The target is a DUF2789 domain-containing protein from Rhodocyclales.

Target sequence: MEAQTHSMASLFAQLGLPATPADIDNFIAERRHLCQGITICDAPFWTEMQRRFLKEGIILDADWTGVIDQLNARLSG

Starting antibody Fv, numbered sequentially along its heavy (H:) and light (L:) chains: VH: EVKLVESGGDLVKPGGSLKLSCAASGFTFSEFSMSWVRQTPDKRLEWVATILYYGGNTYYPDSVKGRFTISRDNAKNTLYLQMSSLKSEDTAMYYCARTDLDGYFGFAYWGQGTTVTVSS VL: DIELTQSPSSLTVTAGEKVTMSCKSSQSLYLKYLKRELLTWYQQKPGQPPKLLIYWASTRASGVPDRFTGSGSGRDFTLTISSVQAEDLAVYYCQNTAKSPLTFGAGTKLELK

Modelled complex:
Amino acid sequence: MEAQTHSMASLFAQLGLPATPADIDNFIAERRHLCQGITICDAPFWTEMQRRFLKEGIILDADWTGVIDQLNARLSG
Amino acid sequence: EVKLVESGGDLVKPGGSLKLSCAASGFTFSEFSMSWVRQTPDKRLEWVATILYYGGNTYYPDSVKGRFTISRDNAKNTLYLQMSSLKSEDTAMYYCARTDLDGYFGFAYWGQGTTVTVSS
Amino acid sequence: DIELTQSPSSLTVTAGEKVTMSCKSSQSLYLKYLKRELLTWYQQKPGQPPKLLIYWASTRASGVPDRFTGSGSGRDFTLTISSVQAEDLAVYYCQNTAKSPLTFGAGTKLELK
Repeated sequence: MEAQTHSMASLFAQLGLPATPADIDNFIAERRHLCQGITICDAPFWTEMQRRFLKEGIILDADWTGVIDQLNARLSG
Repeated sequence: EVKLVESGGDLVKPGGSLKLSCAASGFTFSEFSMSWVRQTPDKRLEWVATILYYGGNTYYPDSVKGRFTISRDNAKNTLYLQMSSLKSEDTAMYYCARTDLDGYFGFAYWGQGTTVTVSS
Repeated sequence: DIELTQSPSSLTVTAGEKVTMSCKSSQSLYLKYLKRELLTWYQQKPGQPPKLLIYWASTRASGVPDRFTGSGSGRDFTLTISSVQAEDLAVYYCQNTAKSPLTFGAGTKLELK
């Protein structure tokens, strides 16, 4: 039996990104200026694979919705 | 030309196991997520499983979760569905479908299906 | 799970008539991150697999004739055929493509007199 962990760290790991709290904070700080007025799925810094993961995850894995909401708020904020 | 050909459907007893295959051609298989969808004898359509083209992520409805396993072999351009603990309600035509990724997450290409009958 | 209710279950019409069928969802199918109504329509002719007809509630798939129009938003969706032709005899299914599980409606069967 395997439980899928749905956290900010596990989202970043799935995206192939460094996933420590400091790595996540730095990612957001460096990119927030690019996200004003756009949704997280439209942000210009995702690779094609990362963008597809976000879209498919939102639809296929309801537990990602809360994590993605948090990331979107932090990037837009 | 996108082509999907399902095989492996059979008559099985309740509790049995069966593995379905779907041979894909006419597109770069490794770049597309793939799904199984079934149609029961009363003509209802049910989504059964999706496997993403990357990361090995798989998704199922509760009705088959824990009993069915979707997998793929990109070197052979083949999608699989391993079914176990089969029940009479699993009786259906099983379709292989390519999952389009342009944001609508729909099934634009379907095979002709393979029939699974679960009967005592 | 999102439940889709299609009505009517069947229709019998004369060729050339306008046909409208309904798909009602138990939850909104608007996905804010994609800014789309993620409702999909399929056409299934006898002896064939389903064929993608409409996605994003109102966008026709490639090769679908202009007489097919999808409309609606939120929970209420409609497929309209402006002038039914003989080749349109099929069962029409709607599908939730907004949120797993990706459930289908029970279908509306279109027959000609």

All structures and binding effects are computed predictions, not measurements.

## Variant 1

The H:S33I + H:Y53S + H:Y59F + L:L34H form is predicted to grip the target far less tightly than the starting design. Originally, H:Ser33 hydrogen-bonds to target Glu56 (unprefixed residues are the target's), H:Tyr53 touches Arg52, H:Tyr59 covers Leu60 and Asp61, and L:Leu34 meets Cys41 and Lys55. The variant yields no reliable pose, but isoleucine cannot supply serine's hydrogen bond, which may contribute.

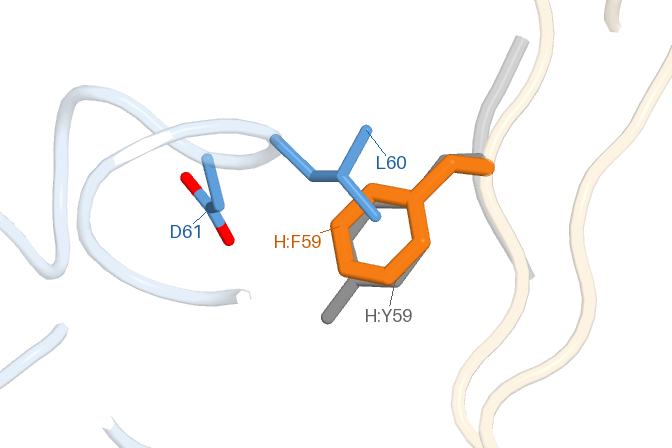
H:Y59F beside Leu60 and Asp61, with the old side chain gray, the new one orange and target residues blue. Throughout, dashed lines are the polar contacts of just the one model drawn; only those that persist from model to model count as bonds in the text.

## Variant 2

Against the starting design, H:Y54L + L:S100A has a large advantage in predicted binding. H:Leu54 rests against Phe53, as tyrosine did, and H:Leu52 now joins it. L:Ala100 keeps serine's Leu60 contact and backbone-to-backbone hydrogen bond with Ile59. Shedding hydroxyls beside these hydrophobic residues may help, though neither mutation is tested alone. Both carry forward.

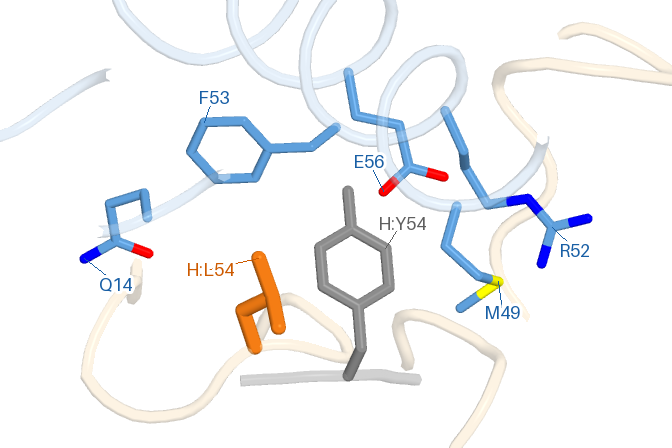
H:Y54L with Met49, Arg52, Phe53 and Glu56.

## Variant 3

H:F32Y + H:Y59V + H:D102I + L:Y33H is a predicted downgrade from the best design so far. H:Ile102 replaces an aspartate uncomfortably near Glu48 and reaches Lys55 and Ile59, while position H:32 still only grazes Arg52. However, H:Val59 loses the hydrogen bond that H:Tyr59 now makes to Asp61. L:His33 keeps tyrosine's hydrogen bonds to Thr39 and Asp69 but covers less surface. These losses may outweigh the charge relief.

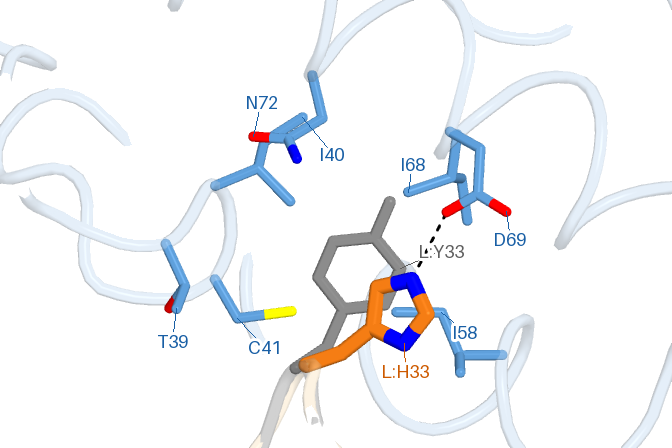
L:Y33H with Thr39, Ile40, Ile58, Asp69 and Asn72.

## Variant 4

H:Y53V + H:Y59M + L:L34G + L:K99Y is expected to lower affinity sharply. No dependable complex emerges. The mutations remove the tyrosines that hydrogen-bond to the Met49 backbone and Asp61, along with the leucine against Cys41 and Lys55, whereas L:Lys99 only brushes Ile59. Weakening several sites at once is a plausible cause.

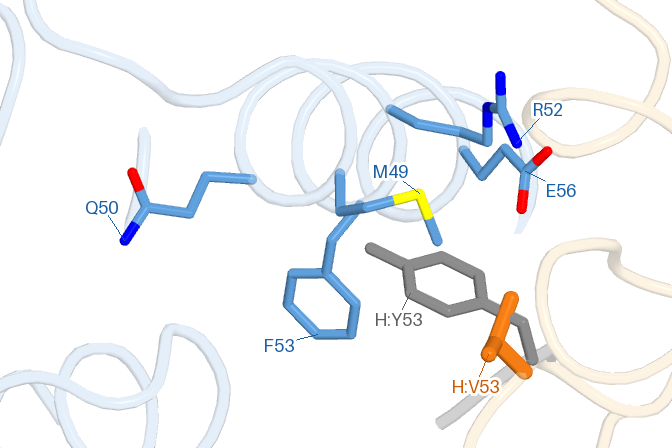
H:Y53V, laid onto the earlier design's pose, with Met49, Arg52 and Phe53.

## Variant 5

H:S33N + H:Y59T + H:L101V + L:K99R strongly disfavors binding in the model. Its placement is uncertain, so new contacts cannot be read. H:Ser33 and H:Leu101 both engage Glu56 beforehand. Asparagine and threonine can form hydrogen bonds, but probably not with the geometry of H:Ser33 or the reach of H:Tyr59.

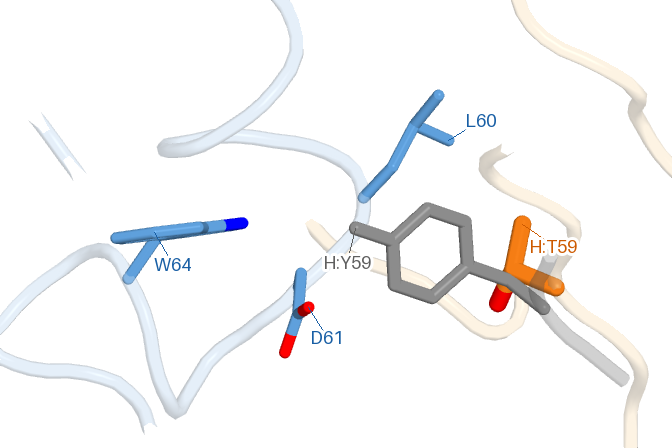
H:Y59T with Leu60, Asp61 and Trp64.

## Variant 6

The H:Y53S + H:L54F + H:F105D + L:Y33S form is predicted to hold the target less tightly. H:Phe54 adds contact with Met49, but both serines barely reach surfaces the tyrosines covered, and their hydrogen bonds disappear. H:Asp105 gives up phenylalanine's contact with Ile59. Small polar or charged groups seem poor substitutes on these partly hydrophobic patches.

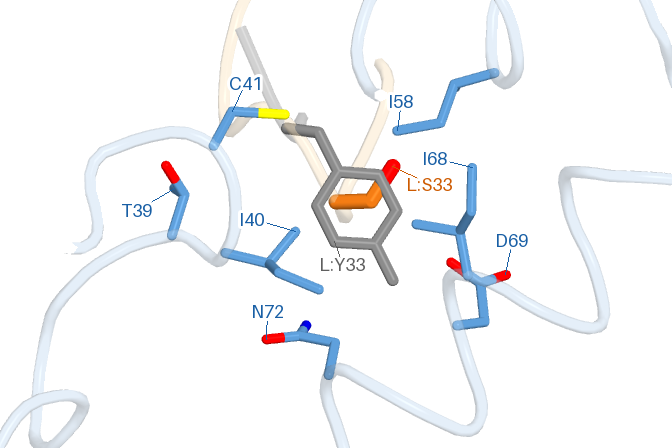
L:Y33S with Thr39, Ile40, Ile58 and Asp69.

## Variant 7

Comparing H:S33M + L:L102P with the best design so far, predicted binding favors the latter by a wide margin. The model cannot place the variant with confidence. Methionine removes the hydroxyl bonded to Glu56, and proline replaces a leucine touching Leu60. Every H:Ser33 replacement so far accompanies a lost pose, suggesting a need for a small hydrogen-bond donor.

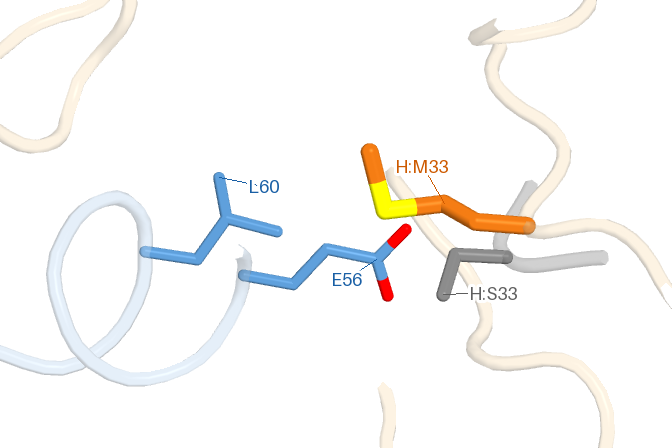
H:S33M with Glu56 and Leu60.

## Variant 8

H:E31Y + H:L54M + H:D102L + L:L31R amounts to a downgrade in modelled binding. H:Leu102 escapes the repulsion from Glu48 and touches Glu56 and Leu60, while L:Arg31 trades packing against Ile58 for a hydrogen bond to its backbone. Yet H:Tyr31 loses Met49, H:Met54 loses Phe53, and L:Leu102 leaves Leu60. The lost hydrophobic contacts may matter more than the gains.

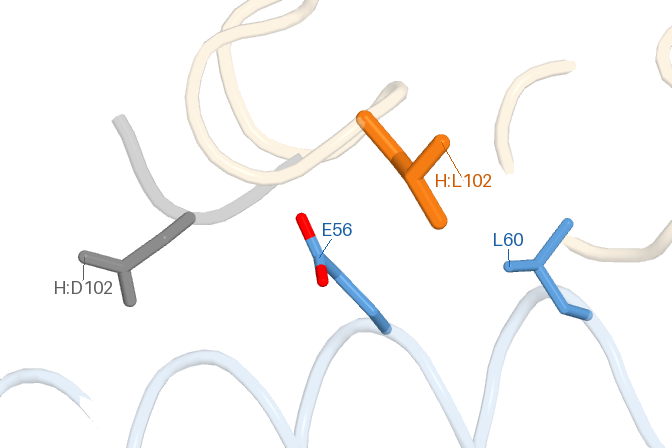
H:D102L with Glu56 and Leu60, the old binder laid onto the new pose.

## Variant 9

H:L101P + H:Y104P + H:F105L + L:L34F is expected to raise affinity. L:Phe34 keeps Lys55 and exchanges Cys41 for Ile59, which H:Leu105 also touches, as phenylalanine did. H:Pro101 leaves Glu56 and skims Arg52, H:Pro104 makes no lasting contact, and L:Tyr33 loses its Thr39 hydrogen bond. Contacts alone hardly explain the gain; the prolines may stiffen CDR-H3 in a suitable shape. All four mutations are retained.

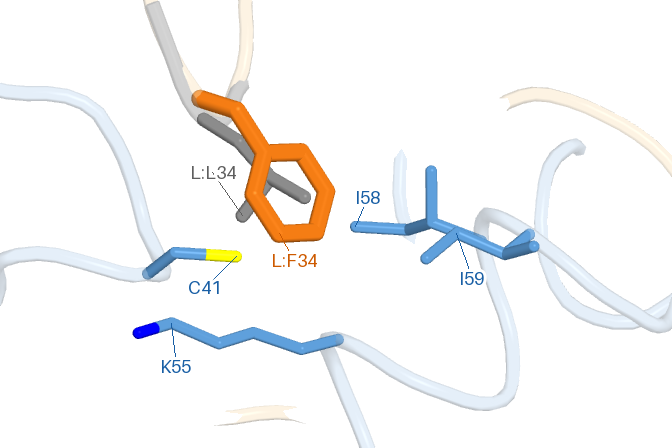
L:L34F with Cys41, Lys55, Ile58 and Ile59.

## Variant 10

H:E31D + H:N57M + L:F34Y + L:A100P is predicted to disfavor binding strongly. H:Asp31 preserves glutamate's contacts, and L:Tyr34 adds a hydrogen bond to the Lys55 backbone. H:Met57 swaps hydrogen bonds to Gln14 and Trp64 for packing against Phe53 and Trp64. L:Pro100, lacking an amide hydrogen, loses the backbone bond to Ile59, a likely contributor.

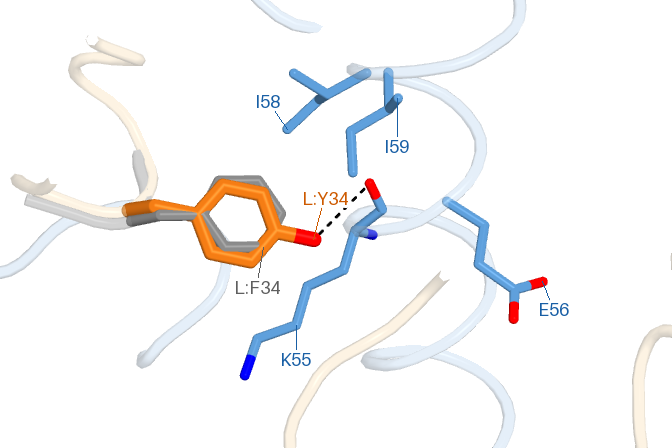
L:F34Y with Lys55, Ile58 and Ile59.

## Variant 11

The H:Y53N + H:N57L + L:Y33L + L:K99W form has a much weaker predicted grip. H:Asn53 keeps the Met49 backbone bond but loses tyrosine's packing, H:Leu57 trades hydrogen bonds for contact with Phe53, and L:Trp99 remains peripheral. L:Leu33 still touches Ile58 and Asn72 but cannot hydrogen-bond to Asp69, suggesting that hydrophobicity alone is insufficient there.

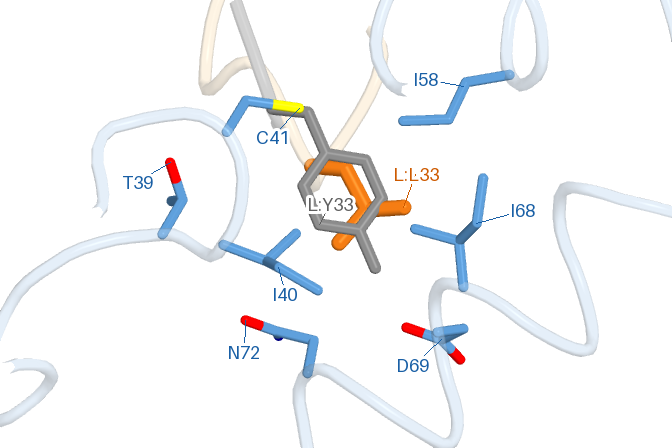
L:Y33L with Thr39, Ile58, Asp69 and Asn72.

## Variant 12

Between H:Y53H + H:L54Y + L:F34L + L:A100S and the best design so far, the latter has the predicted advantage. H:Tyr54 gains hydrogen bonds to the Leu15 and Gly16 backbones, H:His53 shifts from Phe53 to Arg52, L:Leu34 exchanges Ile59 for Cys41, and L:Ser100 keeps alanine's contacts. Three mutations restore starting residues, consistent with the earlier gains, and the added hydrogen bonds apparently do not compensate.

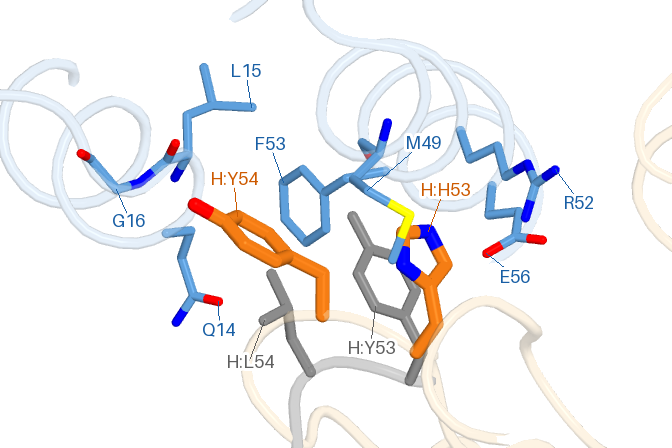
H:Y53H + H:L54Y with Leu15, Gly16, Met49, Arg52 and Phe53.

## Variant 13

H:Y59N + L:A100E is a large downgrade in computed binding. Both positions still touch Leu60, and the backbone bond to Ile59 survives. H:Asn59, however, loses tyrosine's packing and hydrogen bond with Asp61, while L:Glu100 brings negative charge to a hydrophobic patch near that aspartate. Either change could be responsible.

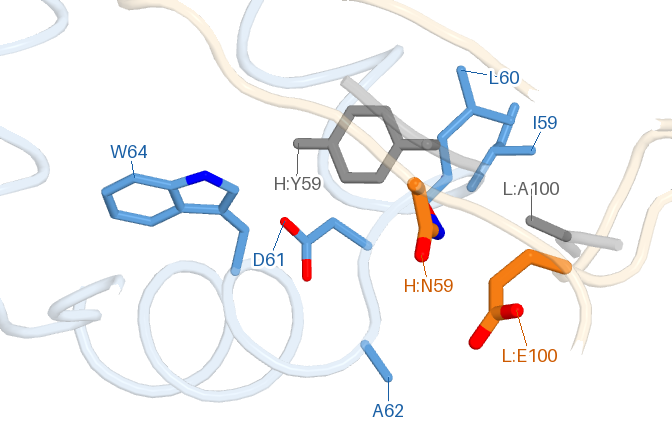
H:Y59N + L:A100E with Ile59, Leu60 and Asp61.

## Variant 14

H:Y53A + H:T99V + L:Y33H + L:K35R is expected to increase affinity. H:Val99 packs against Glu56, which threonine only grazed. H:Ala53 surrenders tyrosine's contacts, but H:Leu54 spreads onto Leu15 and Met49. L:His33 covers less surface than tyrosine, yet keeps Ile58 and the Asp69 bond and restores the backbone bond to Thr39. L:Arg35 trades a salt bridge with Asp42 for contact with Thr39, and H:Asn57 loses its hydrogen bonds.

A better overall fit may explain the gain. L:Y33H also appears in the less favorable variant 3, so it cannot be credited alone. All four mutations carry forward.

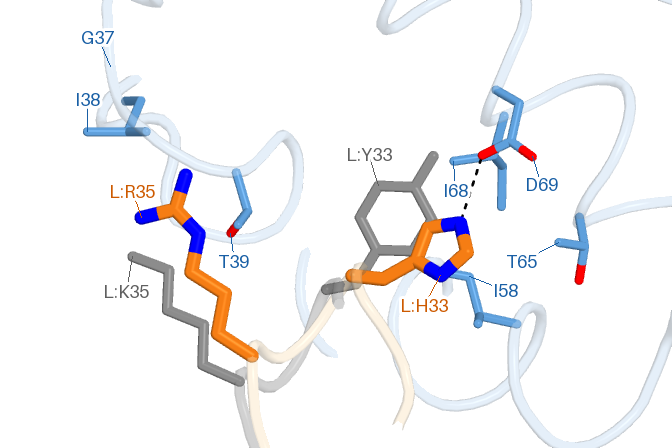
L:Y33H + L:K35R with Thr39, Ile58 and Asp69.

## Variant 15

H:Y59S + H:P101T + H:P104S + L:L31E disfavors binding in the prediction. L:Glu31 meets Ile58 more closely than leucine did, but H:Ser59 loses Asp61. The prolines by now contact Arg52, Lys55 and Ile59, and their polar replacements largely withdraw. H:Val99 also leaves Glu56, consistent with a looser CDR-H3.

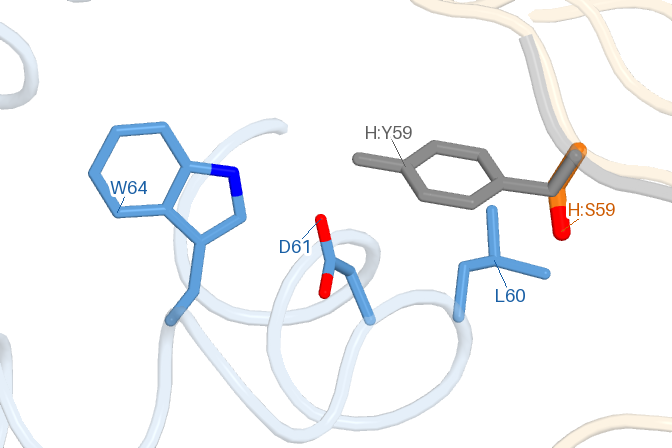
H:Y59S with Leu60, Asp61 and Trp64.

## Variant 16

The H:Y59L + L:F34Y + L:A100M + L:L102G form is predicted to grip far more weakly. No trustworthy pose results. Leucine cannot reproduce the Asp61 hydrogen bond, and methionine may crowd the backbone pairing with Ile59. The replaced L:Phe34 lies against Lys55, Ile58 and Ile59, whereas L:Leu102 has only marginal contact.

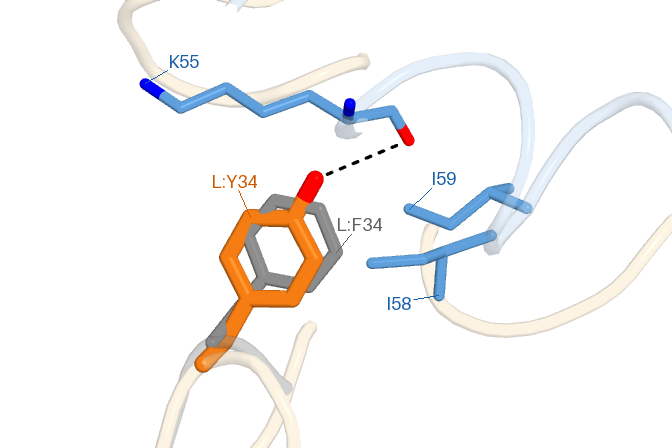
L:F34Y with Lys55, Ile58 and Ile59.

## Final design and target preferences

Variant 14 is the best overall. It combines the mutations of variants 2, 9 and 14, has a confidently modelled interface, and is predicted to bind far better than the starting design.

Final sequence: VH: EVKLVESGGDLVKPGGSLKLSCAASGFTFSEFSMSWVRQTPDKRLEWVATILALGGNTYYPDSVKGRFTISRDNAKNTLYLQMSSLKSEDTAMYYCARVDPDGPLGFAYWGQGTTVTVSS VL: DIELTQSPSSLTVTAGEKVTMSCKSSQSLYLKHFRRELLTWYQQKPGQPPKLLIYWASTRASGVPDRFTGSGSGRDFTLTISSVQAEDLAVYYCQNTAKAPLTFGAGTKLELK

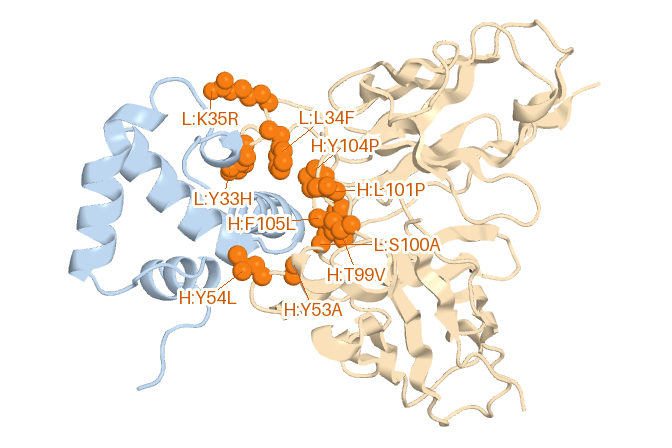
The final complex, with the target pale blue, the binder pale orange and side chains that differ from the start as orange spheres.

The predictions favor nonpolar coverage of the target's helical surface, though no mutation is tested alone. H:Leu52 and H:Leu54 cover Phe53. H:Leu105, L:Phe34 and L:Leu38 surround Ile59, while H:Trp47, H:Thr50, H:Tyr59 and L:Ala100 meet Leu60. In CDR-H3, compact H:Val99, H:Pro101 and H:Pro104 fit against Glu56, Arg52, Lys55 and Ile59.

They also favor specific hydrogen bonds: a small hydroxyl at H:33 for Glu56, a tyrosine at H:59 for Asp61, a polar ring at L:33 for Asp69, and a small residue at L:100 whose backbone pairs with Ile59. Bulk at H:53 appears dispensable.

The changes to avoid, on these predictions, are replacing H:Ser33 or H:Tyr59, putting proline, charge or bulk at L:100, putting serine or leucine at L:33, and introducing small polar or acidic residues where CDR-H3 meets Ile59.